The target is a surface-adhesin protein E-like domain-containing protein from an unclassified Acidovorax.

Target sequence: MITVAGLTLAAASSPVNAQSANDPDLWLTLHGDPNDPTTDLVEVRPEPTGLDQRVVLDLRVSRDRGRTSFRGQKYRSYYAKAVVNCSTRKAWYLWLSYFAEPSWSGQTVGREEYREGEAAVLFKDVPGQPYKRMISAACRVRG

Starting minibinder: MSSAGLTMEEREDMFLLQYFLARLRYYKRRARESGGGRERRAYVRLYRRALRRFRRELARVSDNPAMVRRFQRLAARIVAA

This is the structural model for those sequences.
Amino acid sequence: MITVAGLTLAAASSPVNAQSANDPDLWLTLHGDPNDPTTDLVEVRPEPTGLDQRVVLDLRVSRDRGRTSFRGQKYRSYYAKAVVNCSTRKAWYLWLSYFAEPSWSGQTVGREEYREGEAAVLFKDVPGQPYKRMISAACRVRG
Amino acid sequence: MSSAGLTMEEREDMFLLQYFLARLRYYKRRARESGGGRERRAYVRLYRRALRRFRRELARVSDNPAMVRRFQRLAARIVAA
């Protein structure tokens, strides 16, 4: 269950939304193995309800061990919303919601909000620089 | 469909297809909710453009039939709705 404030997905329960007509749980894996919670996992999907002509993404990340956020929050996984700026080829967190458990399990333990330009999406210490693939994929939608 | 067995190129293609499906849903909803006239026509034009782009991108991944079938079904539900 995800208890993320301001997220339109807050009413969704469990990691499985099995609706065959609309599959909001279809996530693109940029790094890792969704079946192995002991490794880093980075997944993204396009924000489906956006009115914004910028490319806005849902992100979810599960870490191989406990980590510390930009502002000192201890966490093991997080769900986030980010925006991609294709002119600069950078991505910026808008907010993150942190979990003490892997795979977005349990109650959130913290939340951080940022303006575009403040907190870069880099997936620090995740091999292969998956943020580059994220930006490349996102910016293909612009043409 | 899980992306675990896909190449990185296929994963990017899947992301692009998902983006345009979301746009199809949104533009179709907005066209139905519009009171008519100029606003409705604008959303219908955007919907048609997104559908053409979706079909073009889907043709690019024709050598992955599981991905093609998955996205064809998802799009057909939106078109029929």

Every structure and binding effect described here comes from computation rather than measurement.

Trial 1 pairs two binder mutations, E to N at position 57 and R to E at position 77, and comes out behind in the prediction. E57 forms a salt bridge with the target's R140, while R77 only grazes its A21 and N22. The variant has no reliable pose. Losing the bridge may matter, but the two effects can't be separated.

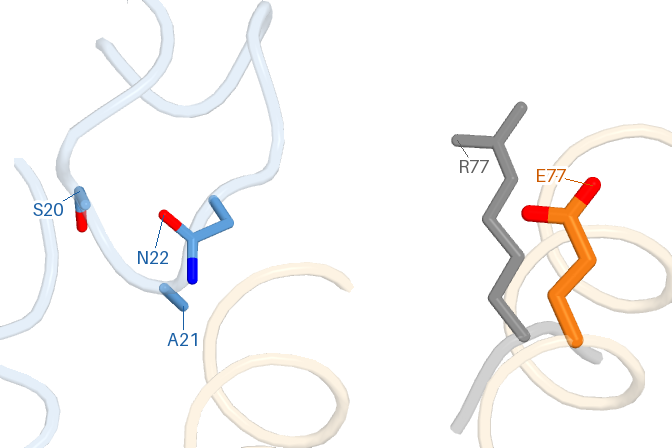
R to E at position 77 near target S20, A21 and N22, with the old side chain gray, the new one orange and the target blue. Throughout, dashed lines are the polar contacts of just the one model drawn; the text follows the consensus of the predictions, so the two can differ.

Trial 2, R to N at position 11 in the first helix, is expected to enhance affinity. Arginine rests against the target's L28 and hydrogen-bonds to its T29 backbone, whereas asparagine only brushes the surface. The pose shifts, and binder E12 gains a hydrogen bond to target S136, so the shorter side chain may let the helix settle better. This design becomes the incumbent.

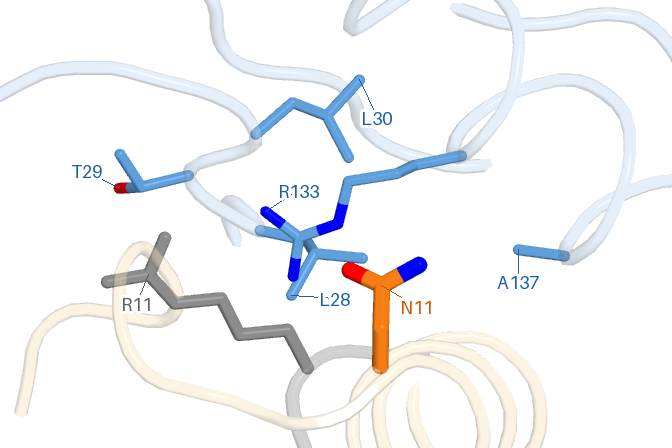
R to N at position 11, with target L28, T29, L30, R133 and A137.

With F to Y at position 15, trial 3 comes out far behind in the prediction. Phenylalanine sits among the target's L28, V44, P46, L57, A137, A138 and V141. Tyrosine yields no dependable pose, probably because its hydroxyl is hard to accommodate in so nonpolar a site.

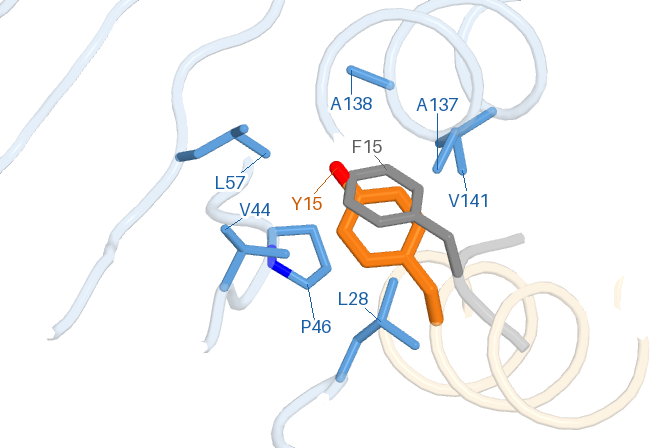
F to Y at position 15 among target L28, V44, P46, L57, A137, A138 and V141.

Trial 4 tries E to P at position 9, which is expected to reduce affinity. The glutamate hardly reaches target R140, yet the variant can't be placed with confidence. Proline lacks a backbone NH and may disturb the first helix.

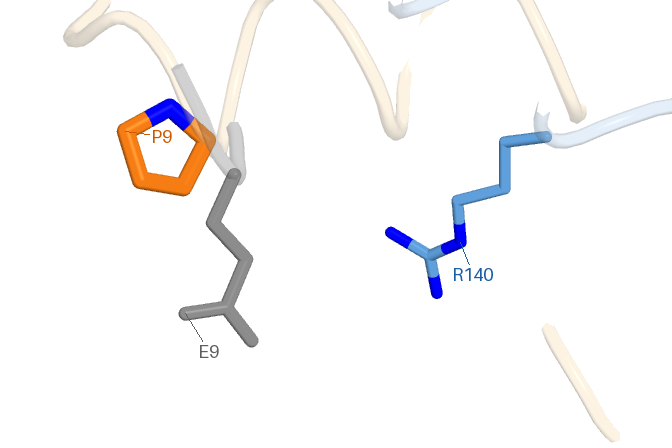
E to P at position 9, overlaid on the earlier pose beside target R140.

Trial 5 combines F to I at position 15 with Q to F at position 18 and comes out far ahead in the prediction. In a shifted pose, I15 meets the target's L28, L30, R133 and A137. F18 gives up glutamine's hydrogen bond to the target's L26 backbone but spreads across D25 through L28 and P46. Binder Y19 now reaches target L57, and binder M1 pairs backbones with target T29. Better nonpolar coverage may explain the gain, though neither mutation can claim it alone. Both enter the incumbent.

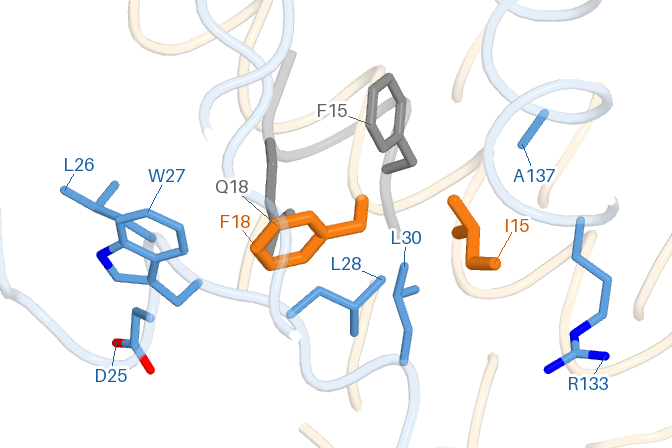
F to I at position 15 and Q to F at position 18, with target D25 through L28, L30, R133 and A137.

In trial 6, E to D at position 12 is expected to reduce affinity sharply. Glutamate lies along the target's R133, S136 and A137, hydrogen-bonding to S136 and forming a salt bridge with R140. Aspartate keeps the charge but makes neither bond, apparently being too short.

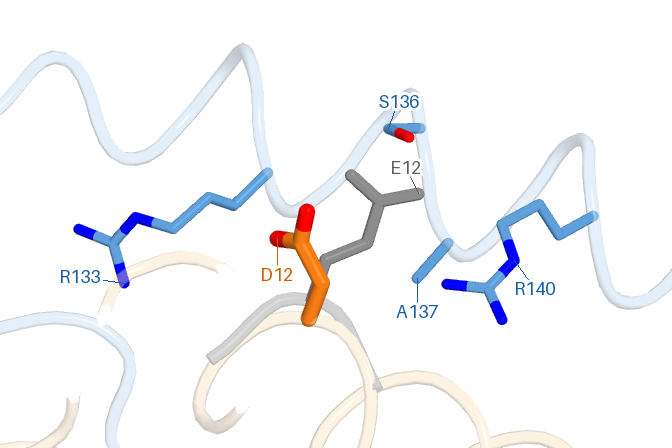
E to D at position 12, with target R133, S136, A137 and R140.

Trial 7, I to F at position 15 plus Y to L at position 26, falls behind in the prediction. F15 regains its nonpolar site, but the pose moves and binder M1 loses its hold. At position 26, leucine keeps contact with target P48 while dropping tyrosine's contact with T49 and hydrogen bond to the G50 backbone. Either mutation could be responsible.

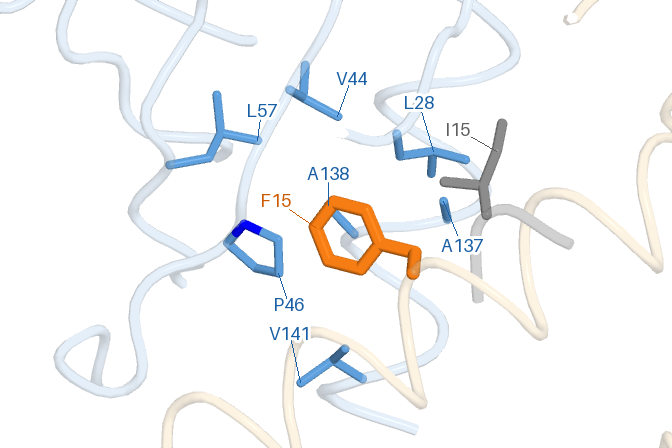
I to F at position 15 among target L28, V44, P46, L57, A137, A138 and V141.

A large drop in affinity is expected from trial 8, E to L at position 12. Leucine can't reproduce glutamate's bonds to target S136 and R140, and no convincing pose emerges. Together with the aspartate result, this suggests that the position needs both charge and reach.

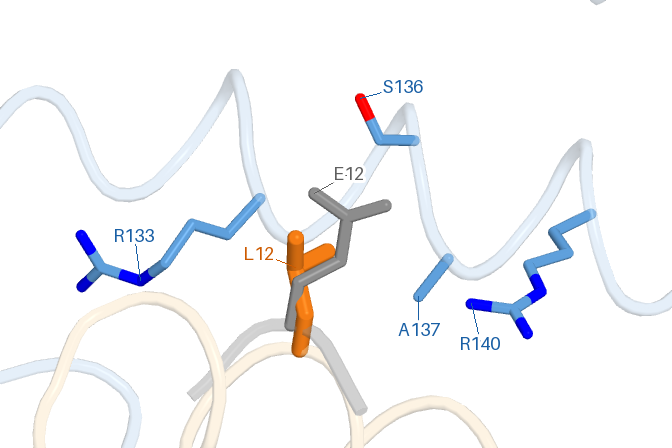
E to L at position 12, with target R133, S136, A137 and R140.

Trial 9, R to Y at position 49 in the second helix, comes out about level in the prediction. Neither residue touches the target consistently. Binder R23 and R53 lose hydrogen bonds to the target's V141 backbone at no evident cost, and the incumbent stays.

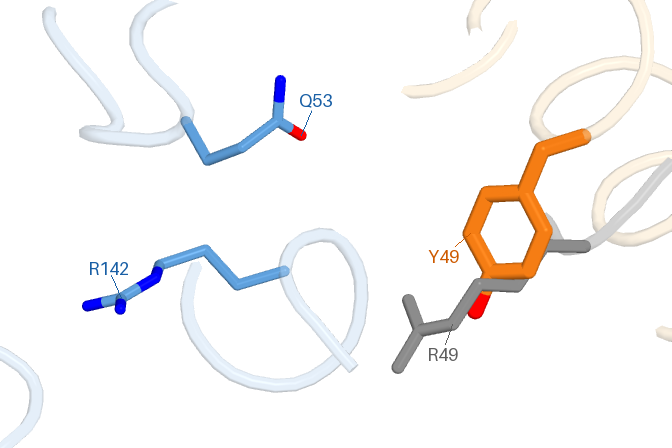
R to Y at position 49, with target Q53 and R142.

For trial 10, M to D at position 8 is expected to enhance affinity. Methionine only skims the target's R133, while aspartate sits against it and forms a salt bridge. A polar partner seems to suit this arginine, and D8 joins the incumbent.

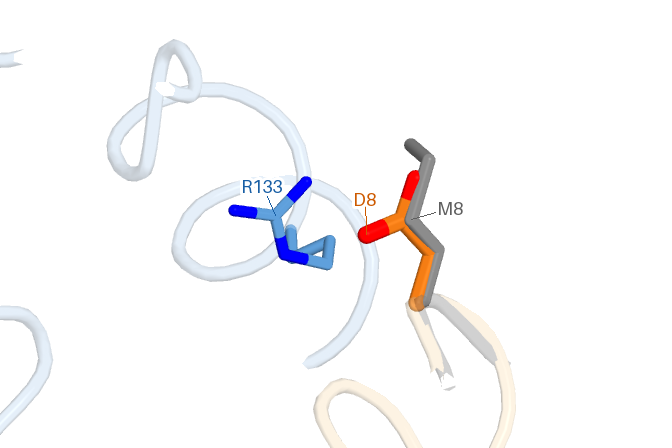
M to D at position 8 beside target R133.

Trial 11 makes it D to N at position 8, leaving predicted affinity about the same. Asparagine still rests on target R133, with a hydrogen bond replacing the salt bridge, so a full charge appears unnecessary. The incumbent keeps D8.

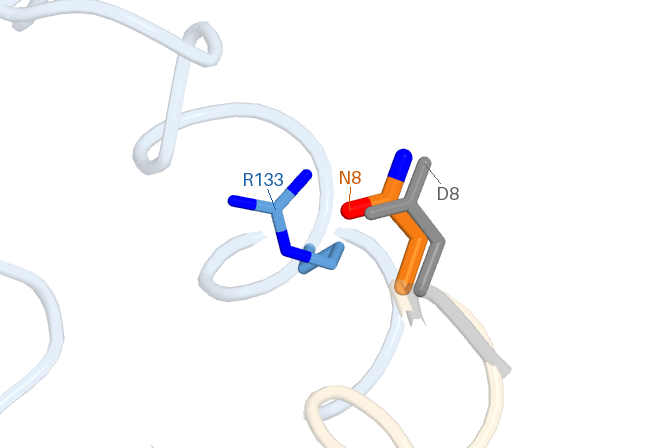
D to N at position 8 beside target R133.

A to L at position 22 puts trial 12 behind in the prediction. Alanine fits against the target's P46 and P48, but leucine touches only P46. The pose shifts and binder R23, R25 and Y26 lose contacts, suggesting that the extra bulk pushes this part of the helix out of place.

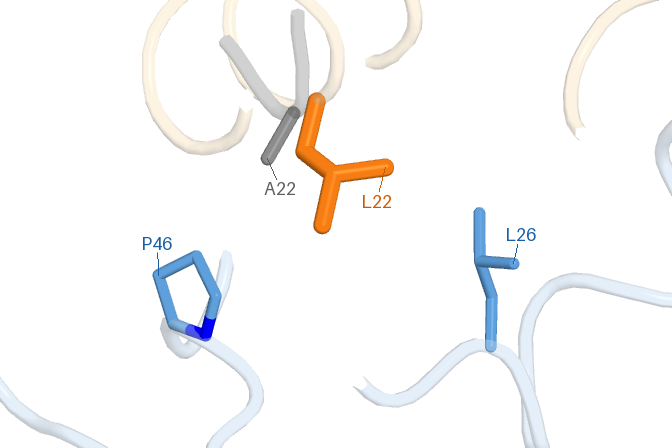
A to L at position 22 near target L26 and P46, with the old binder overlaid on the new pose.

Trial 13, F to M at position 18, is expected to reduce affinity greatly. Methionine retains the target's L26, L28 and P46 but misses D25 and W27, and new hydrogen bonds from binder M1 and N11 don't compensate. A broad, flat ring seems to cover this patch better than a flexible chain.

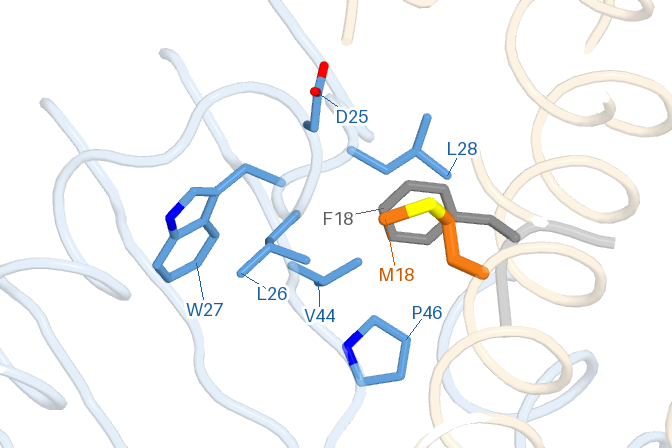
F to M at position 18, with target D25 through L28, V44 and P46.

In trial 14, Y to K at position 19 comes out far behind in the prediction. Tyrosine nestles among the target's P46, L57, A137, A138 and V141 and hydrogen-bonds to its M134 backbone. Lysine gives no trustworthy pose, plausibly because it removes the ring and brings a charge into nonpolar surroundings.

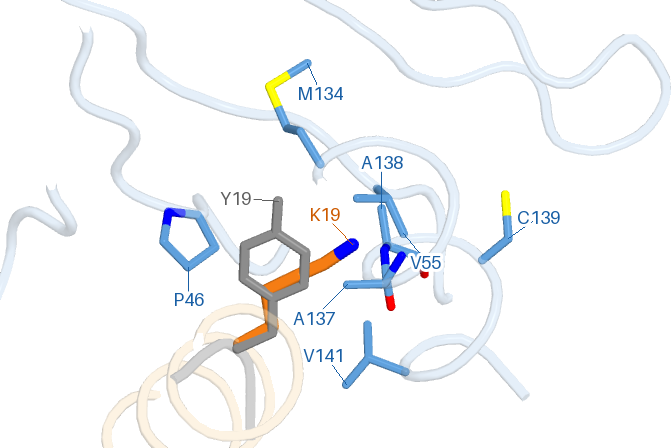
Y to K at position 19, overlaid on the earlier pose, with target P46, V55, M134, A137, A138, C139 and V141.

Trial 15 swaps Y to T at position 27 and is expected to reduce affinity. Tyrosine only brushes the target's G50 and Q53, and threonine makes no lasting contact. Binder E12, R23 and Y43 also lose some packing, but the position's own contacts don't explain the result.

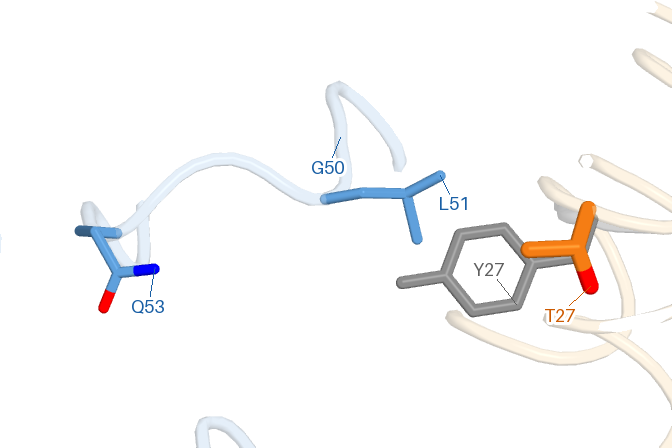
Y to T at position 27, with target G50, L51 and Q53.

Trial 16, E to Y at position 57, comes out behind in the prediction. Glutamate's salt bridge with target R140 gives way to a glancing contact. As trial 1 hinted, a negative charge seems useful here.

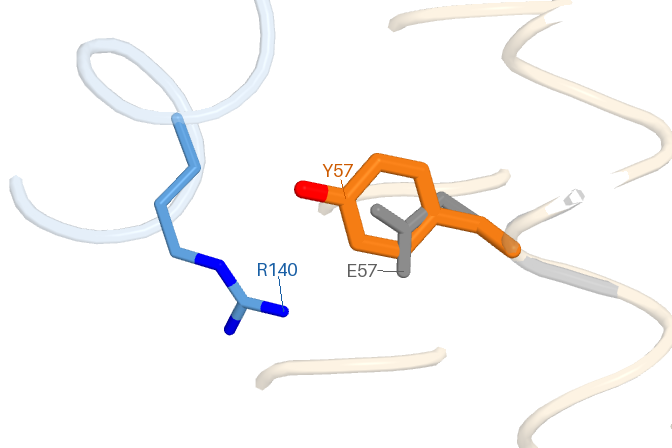
E to Y at position 57 beside target R140, with the old binder overlaid on the new pose.

The best design is the incumbent from trial 10, which comes out far ahead of the start in the prediction and has a confidently modelled interface. It carries M to D at position 8, R to N at position 11, F to I at position 15 and Q to F at position 18.

Final sequence: MSSAGLTDEENEDMILLFYFLARLRYYKRRARESGGGRERRAYVRLYRRALRRFRRELARVSDNPAMVRRFQRLAARIVAA

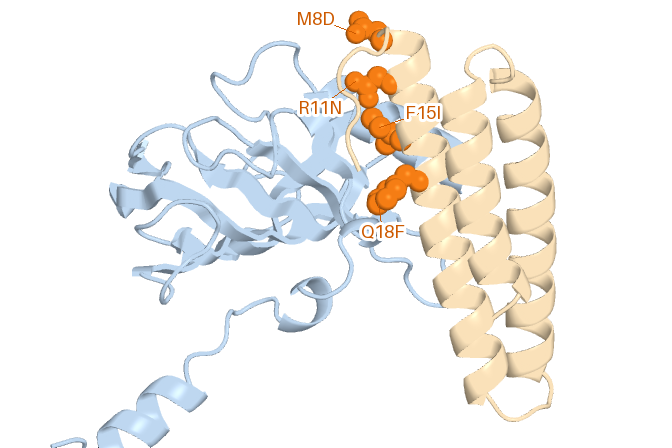
The final complex, with the target pale blue, the binder pale orange and the mutated side chains as orange spheres.

The predictions favor a binder whose first helix lays nonpolar side chains across the target's L28, P46, L57, A137 and V141. That means an aromatic ring at binder position 18, tyrosine at 19, a small residue at 22 and a nonpolar one at 15, where isoleucine does well alongside F18. Asparagine is preferred to arginine at 11, and the tyrosines at 26 and 27 are worth keeping, though the case for 26 rests on a paired mutation.

The target's arginines call for polar partners: aspartate or asparagine at binder position 8 for R133, and glutamates at 12 and 57 for R140. The predictions argue against shortening or neutralizing E12, putting a hydroxyl at 15 or lysine at 19, adding bulk at 22, and placing proline at 9 in the binding helix.